Interviewer: The target is a Fido domain-containing protein from Bacteria candidate phyla.

Target sequence: MRYLTAEEILVLHALIIDETGGSHGVRDTHLLASIAHKPRFQFGGRELYPGIFLKAAVLLESIANYHIFVDGNKRTALVATSRFLHLNGYDLLASDQAAEQMVLSVATKDMDIKKVASWLKKNSKRIGKKRK

Starting minibinder: MKTVTIYELKKKLALFEFLYGEARMAKRYEKALKKYEDLGDDDEIPEEEAEKIYDDFREALKF

The two are predicted to dock like this:
């Protein structure tokens, strides 16, 4: 299982702001570090978020809703989740409208990460050989 | 009046594939490269033309 580090998430955020606009800035570096580690959380020796898609859902929800960045939290949530899936053998394959709707649902609705995980699983494919 | 090389265009599009997801960007990437398939990496296009292509990719993160 490959996890994103806090530094990797920060770099993704900076690149997203550079390319799509908005203000740079991190509101809470300790919260960023906690969010980066959250997919690994355990209680009583058991993972709280077992499996790739539940871990991806936790990452998406946490970045989108914890406001760790001054700007670009929703965009960073989608990009970071896509990168996490990719590092673990899956490419997210959804239309722009479907991806936007999913992120907005996470940001404005009850935070049912199980439904987010199901959506991610349904809309992801195992990585094929060539990408071009 | 500024230009970019085809090499620079390809590097930027690769960054978009990395950020936005290769599967989601595959058709946009193929379309952009086909438009310039007869040009070499050192050939140049207007910067304004390249920016229109970049904007097509940026639509993936318009929120």
């Amino acid at each position: 299982m490959r996890y994103l580090t806090a530094e990797e998430i920060l770099v993704l955020h900076a690149l997203i702001i550079d390319e799509t606009g908005g203000s740079h800035g991190v509101r809470d570096t300790h919260l960023l570090a906690s969010i980066a580690h959250k997919p690994r959380f355990q209680f009583g020796g058991r993972e709280l978020y077992p499996g790739i898609f539940l871990k991806a859902a936790v990452l998406l929800e946490s970045i989108a809703n914890y406001h760790i960045f001054v700007d670009g939290n929703k965009r960073t949530a989608l990009v970071a989740t896509s990168r996490f899936l990719h590092l673990n053998g899956y490419d997210l394959l959804a239309s722009d409208q479907a991806a936007e709707q999913m992120v907005l649902s996470v940001a404005t609705k009850d935070m049912d990460i199980k439904k987010v995980a199901s959506w991610l699983k349904k809309n992801s494919k195992r990585i094929g050989k060539k990408r071009k | 009046m500024k230009t970019v090389t085809i090499y620079e265009l390809k590097k930027k599009l690769a960054l978009f594939e990395f950020l936005y997801g290769e599967a989601r960007m595959a058709k946009r990437y193929e379309k952009a490269l086909k438009k310039y398939e007869d040009l070499g990496d050192d050939d140049e296009i207007p910067e304004e033309e390249a920016e229109k292509i970049y904007d097509d990719f940026r639509e993936a993160l318009k929120f």

Designer: All structures and changes in binding here are computed predictions, not measurements.

Interviewer: What does R58K, in the binder's third helix, do?

Designer: Predicted binding is reduced. R58 forms a salt bridge with target E19 and hydrogen-bonds to its backbone, while the lysine variant has no reliable placement. Lysine keeps the charge, so arginine's reach or branched tip may matter here.

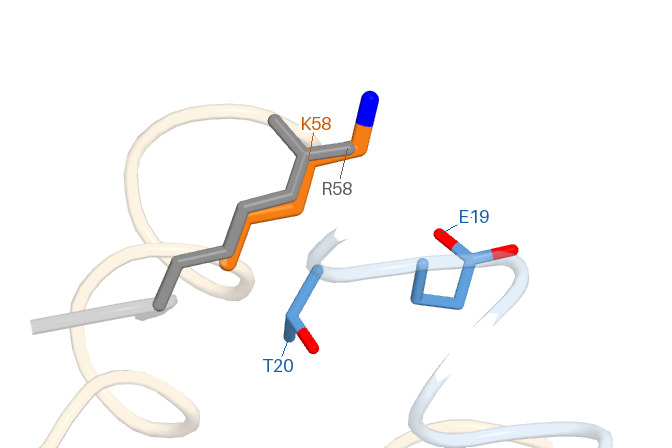
R58K beside target E19 and T20, with the old side chain gray, the new one orange and target residues blue. Throughout, dashed lines are the polar contacts of just the one model drawn; the text follows the consensus of the predictions, so the two can differ.

Interviewer: How about E22T in the second helix with L61F in the third?

Designer: That is a poorer predicted binder, with an uncertain pose. Threonine removes a negative charge near target D91, which might seem helpful, while phenylalanine adds bulk where leucine rests on target R75 and V79. Either replacement could be responsible.

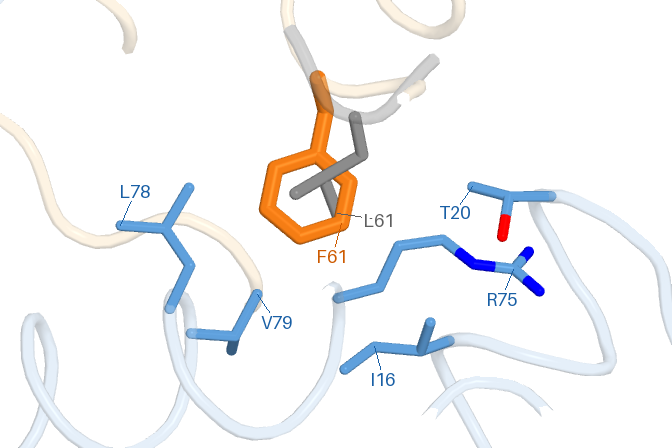
L61F among target I16, T20, R75, L78 and V79.

Interviewer: And L19M in the first helix with R24V in the second?

Designer: The pair is computed to be unfavorable. L19 lies against target L15 and V79, while R24 pairs with target D96 and hydrogen-bonds to the A94 backbone. Valine's side chain can do neither, and methionine changes the hydrophobic shape. No dependable pose shows which matters.

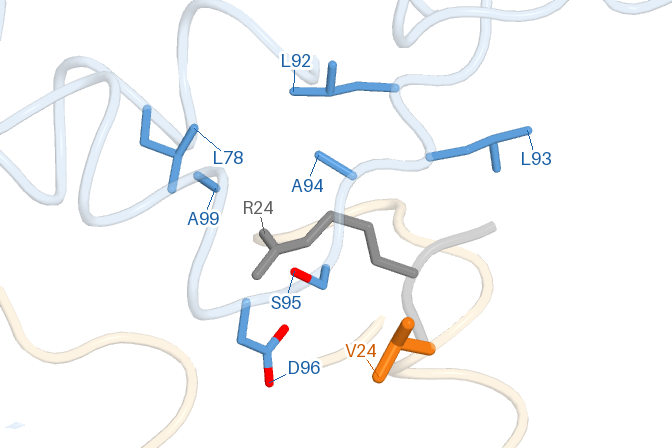
R24V near target L93, A94 and D96.

Interviewer: What about R24I with F63M, at the binder's C-terminus?

Designer: Weaker binding is expected, and the placement is unclear. Isoleucine cannot make arginine's polar contacts. Methionine removes the ring that nestles among target K74, R75, L78, E100 and V103, so both losses may contribute.

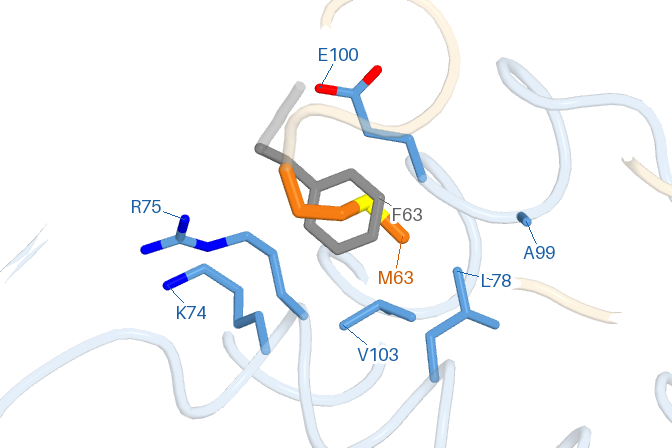
F63M among target K74, R75, L78, E100 and V103.

Interviewer: Suppose the binder takes F18D in the first helix and A23L in the second?

Designer: Predicted binding drops, leaving no trustworthy pose. Aspartate puts a charge where F18 covers target L12 and R83, and leucine may crowd the spot where alanine meets target D91 and L93.

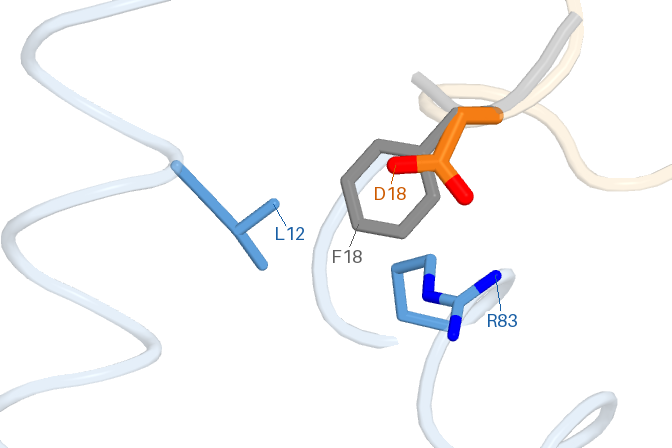
F18D laid onto the earlier design's pose, with target L12 and R83.

Interviewer: What happens with R28V in the second helix and A60Y in the third?

Designer: This variant is a poorer predicted binder, so the start remains the reference. Valine cannot keep R28's salt bridge to target D96, and tyrosine adds a large ring where A60 only grazes that aspartate. The new contacts are uncertain.

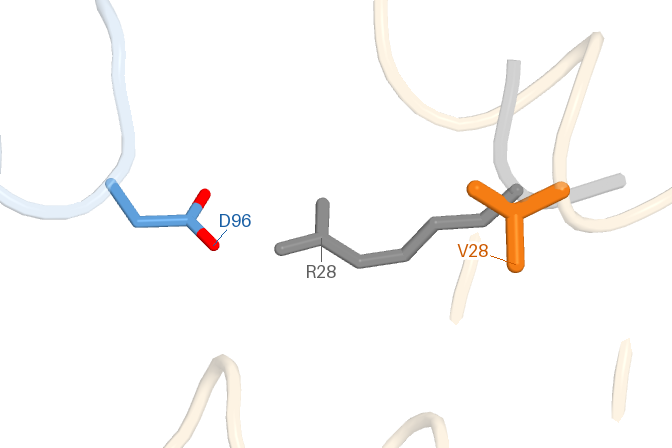
R28V beside target D96.

Interviewer: And D56Y with L61M, both in the third helix?

Designer: Predicted binding is improved, and this becomes the reference. Leucine touches target R75 and V79, whereas the more flexible methionine touches R75 and L78. Elsewhere, binder F18 gains a backbone hydrogen bond to target R83, and binder E22 a salt bridge to it. Position 56 has no lasting target contact before or after, but neither replacement can be credited alone.

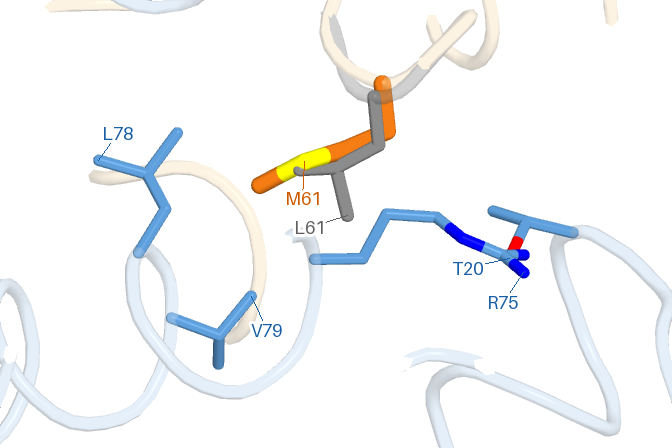
L61M with target T20, R75, L78 and V79.

Interviewer: From there, what do F18Y and M61L do?

Designer: Predicted binding is essentially unchanged, and the reference stays. Tyrosine keeps phenylalanine's contacts with target L12 and R83, and leucine settles on target T20, R75 and V79. This suggests that either ring suits position 18 and that methionine is not essential at 61.

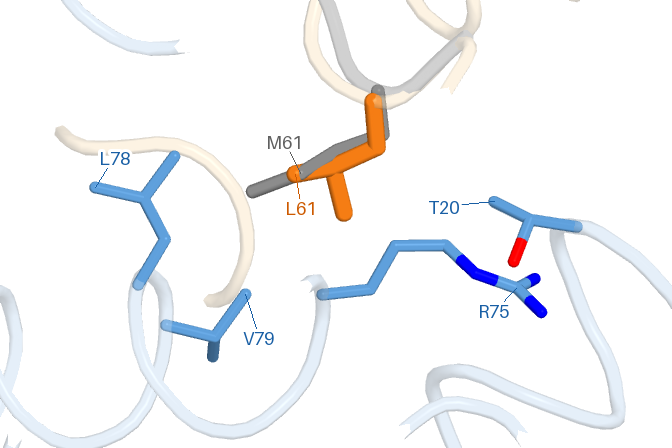
M61L with target T20, R75, L78 and V79.

Interviewer: How does E59R, in the third helix, fare with F63H?

Designer: The combination is computed to be strongly unfavorable, with no convincing pose. E59 only brushes target D96, whereas F63 is surrounded by target side chains, including L78 and V103. A smaller, more polar histidine plausibly fits that site poorly, though its effect is not isolated.

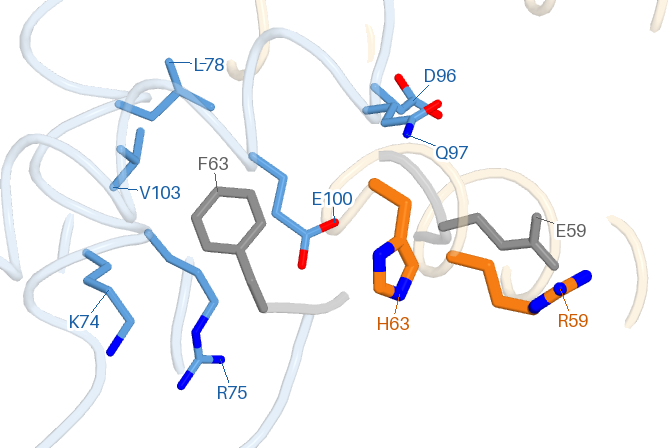
F63H and E59R laid onto the earlier design's pose, near target R75, L78, D96 and V103.

Interviewer: What about E22W alone?

Designer: It is expected to be a much weaker binder, and its placement is unresolved. In the reference, E22 pairs with target R83 and leans on H86, despite the nearby negative D91. Tryptophan gives up the charge and may be too bulky.

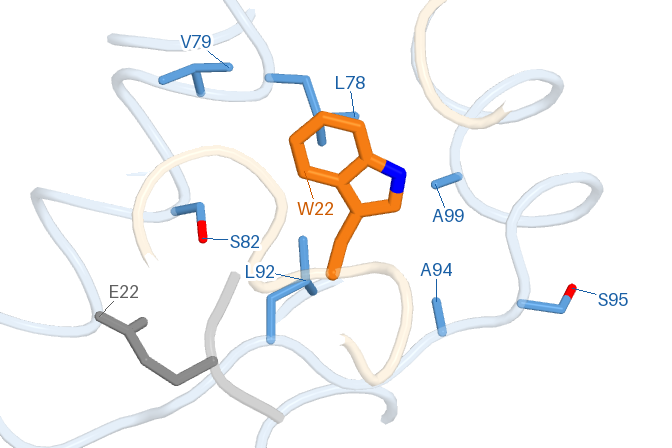
E22W laid onto the earlier design's pose, with target V79, S82, L92 and A94.

Interviewer: And E22G together with M61L?

Designer: Predicted binding falls sharply, without a clear pose. Leucine at 61 is tolerated alongside F18Y, so suspicion falls on glycine, which cannot form the salt bridge to target R83 and may loosen the binder's second helix.

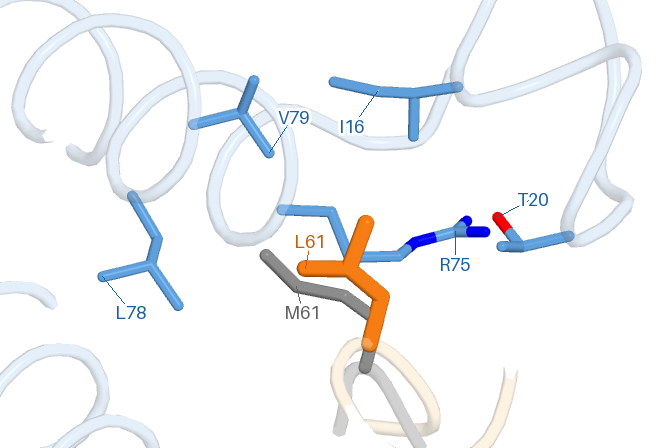
M61L among target I16, T20, R75, L78 and V79.

Interviewer: What comes of F16Y, in the first helix, with E59K?

Designer: That gives a better predicted binder, and both replacements carry forward. Y16 still rests on target E19 and now hydrogen-bonds to it, as its added hydroxyl allows. K59 remains at the fringe of target D96, though a positive charge may suit that neighborhood. Either or both could explain the gain.

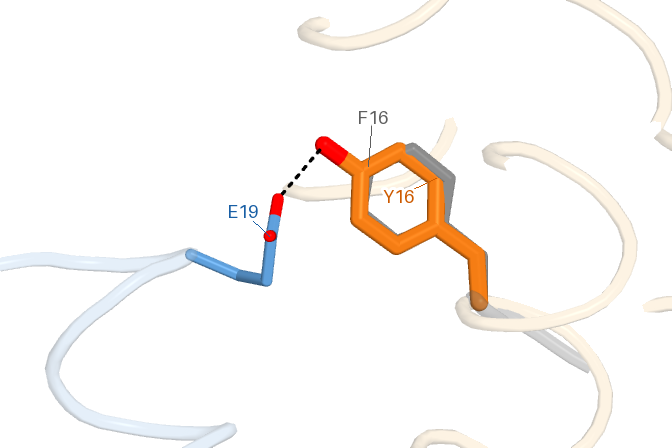
F16Y beside target E19.

Interviewer: How about L15Q in the binder's first helix, with A23V?

Designer: Predicted binding is greatly reduced, and the new contacts cannot be trusted. Binder L15 lies along target E19, and glutamine makes that patch more polar. Valine is wider than alanine and less suited to helices, which may upset the fit against target D91 and L93.

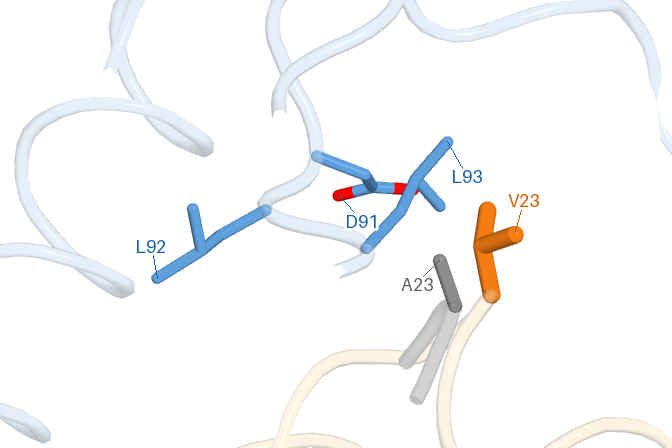
A23V near target D91, L92 and L93.

Interviewer: What does K12Y do in the first helix?

Designer: It makes a far poorer predicted binder, with no settled pose. K12 both lies against target E19 and forms a salt bridge with it. Tyrosine offers surface but no positive charge, so the lost pairing is a likely cause.

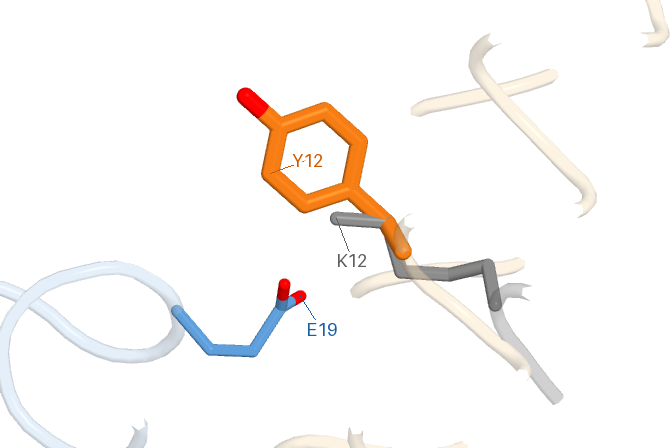
K12Y beside target E19.

Interviewer: And F18E?

Designer: This is computed to be highly unfavorable. Glutamate might seem a partner for target R83, but no credible pose emerges. Together with the aspartate and tyrosine variants, this suggests that target L12 and the long side chain of R83 favor a ring over an acid.

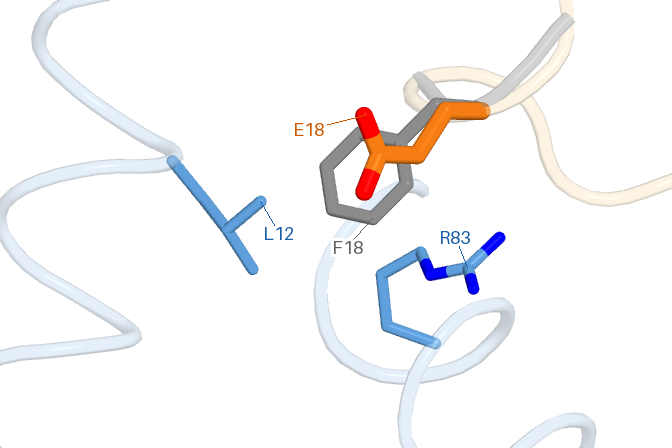
F18E laid onto the earlier design's pose, with target L12 and R83.

Interviewer: What if the replacement is M61F?

Designer: Much weaker binding is expected. Phenylalanine touches target R75, L78 and V79, just as methionine does in the current reference. Binder L19 loses contact with target I16, while binder R24 gains one with target L93. The rigid ring may shift the binder, but the contacts do not explain so large a drop.

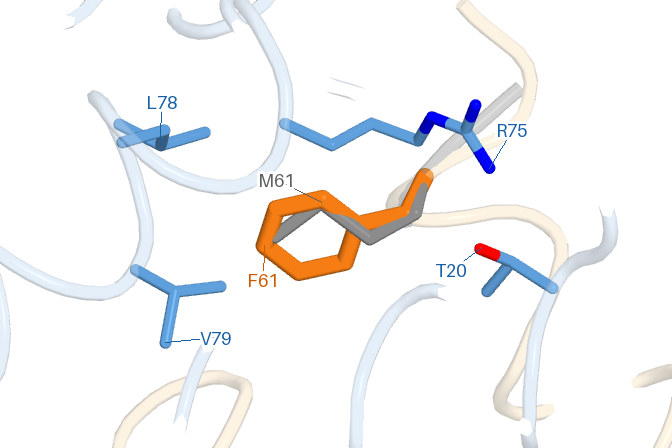
M61F with target T20, R75, L78 and V79.

Interviewer: How does R24I do by itself?

Designer: Predicted binding is sharply reduced, and the pose becomes doubtful. Isoleucine's side chain can neither pair with target D96 nor hydrogen-bond to the A94 backbone. Those interactions appear important, consistent with both earlier variants that remove this arginine.

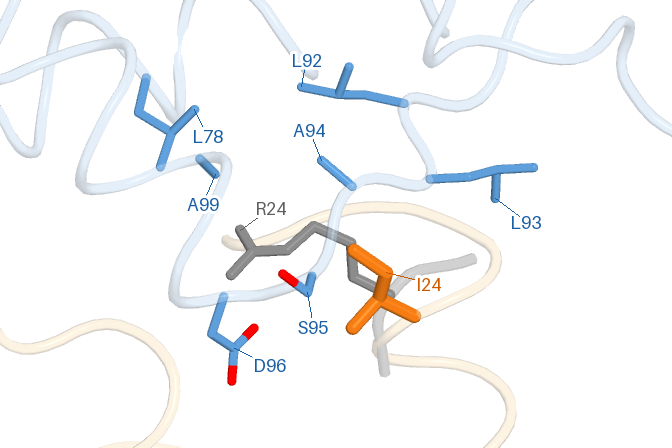
R24I near target L93, A94 and D96.

Interviewer: What about Y20F, in the first helix?

Designer: Predicted binding is greatly improved, making this the reference. Both rings sit against target T20, and binder R58 now touches that threonine too. Only a hydroxyl is removed, perhaps sparing the cost of burying a polar group, though the small contact change does not fully explain the gain.

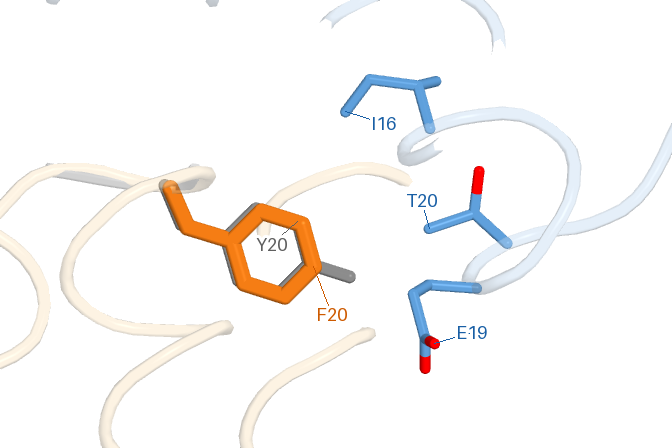
Y20F with target I16, E19 and T20.

Interviewer: And Y16H with F20H?

Designer: That variant is expected to be a far weaker binder, and it lacks a reliable pose. Histidine is shorter than tyrosine and may miss the hydrogen bond to target E19. At position 20, it offers target T20 a smaller, more polar ring. Their effects cannot be separated.

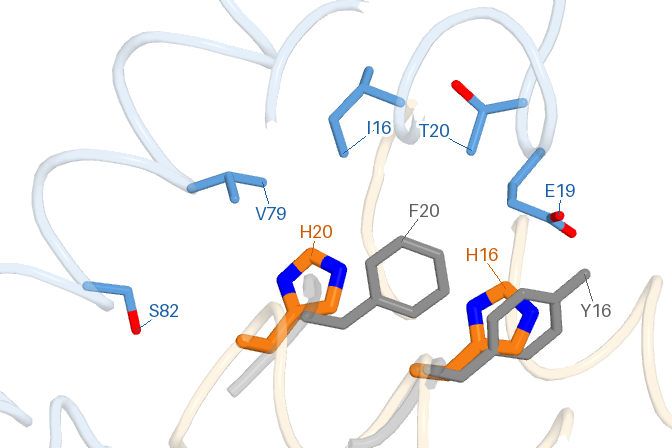
Y16H and F20H laid onto the earlier design's pose, near target I16, E19 and T20.

Interviewer: Which design is best overall?

Designer: The one carrying F16Y, Y20F, D56Y, E59K and L61M. It is a far better predicted binder than the start, with a confidently modelled interface.

Its sequence: MKTVTIYELKKKLALYEFLFGEARMAKRYEKALKKYEDLGDDDEIPEEEAEKIYDYFRKAMKF

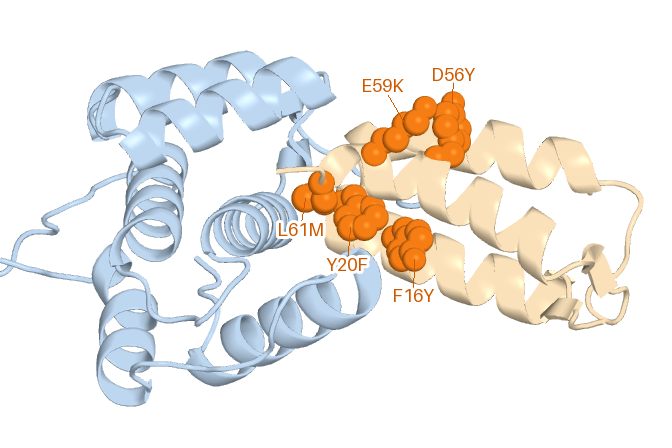
The whole final complex, with the target pale blue, the binder pale orange and side chains that differ from the start as orange spheres.

Interviewer: What does this target want from a binder?

Designer: The predictions favor charged partners around hydrophobic contacts. Target E19 is met by binder K12, L15 and Y16, target D96 by binder R24 and R28, and target R83 by binder E22. Arginine is preferred to lysine at 58, at least in the starting design.

For packing, they favor phenylalanine or tyrosine at binder position 18, phenylalanine at 20 and probably 63, methionine or leucine at 61, and probably a small residue at 23. They disfavor removing the charges at 12, 22 or 24, an acid at 18, and phenylalanine at 61. Histidine in place of the interface rings also looks unfavorable, though that evidence comes only from paired replacements.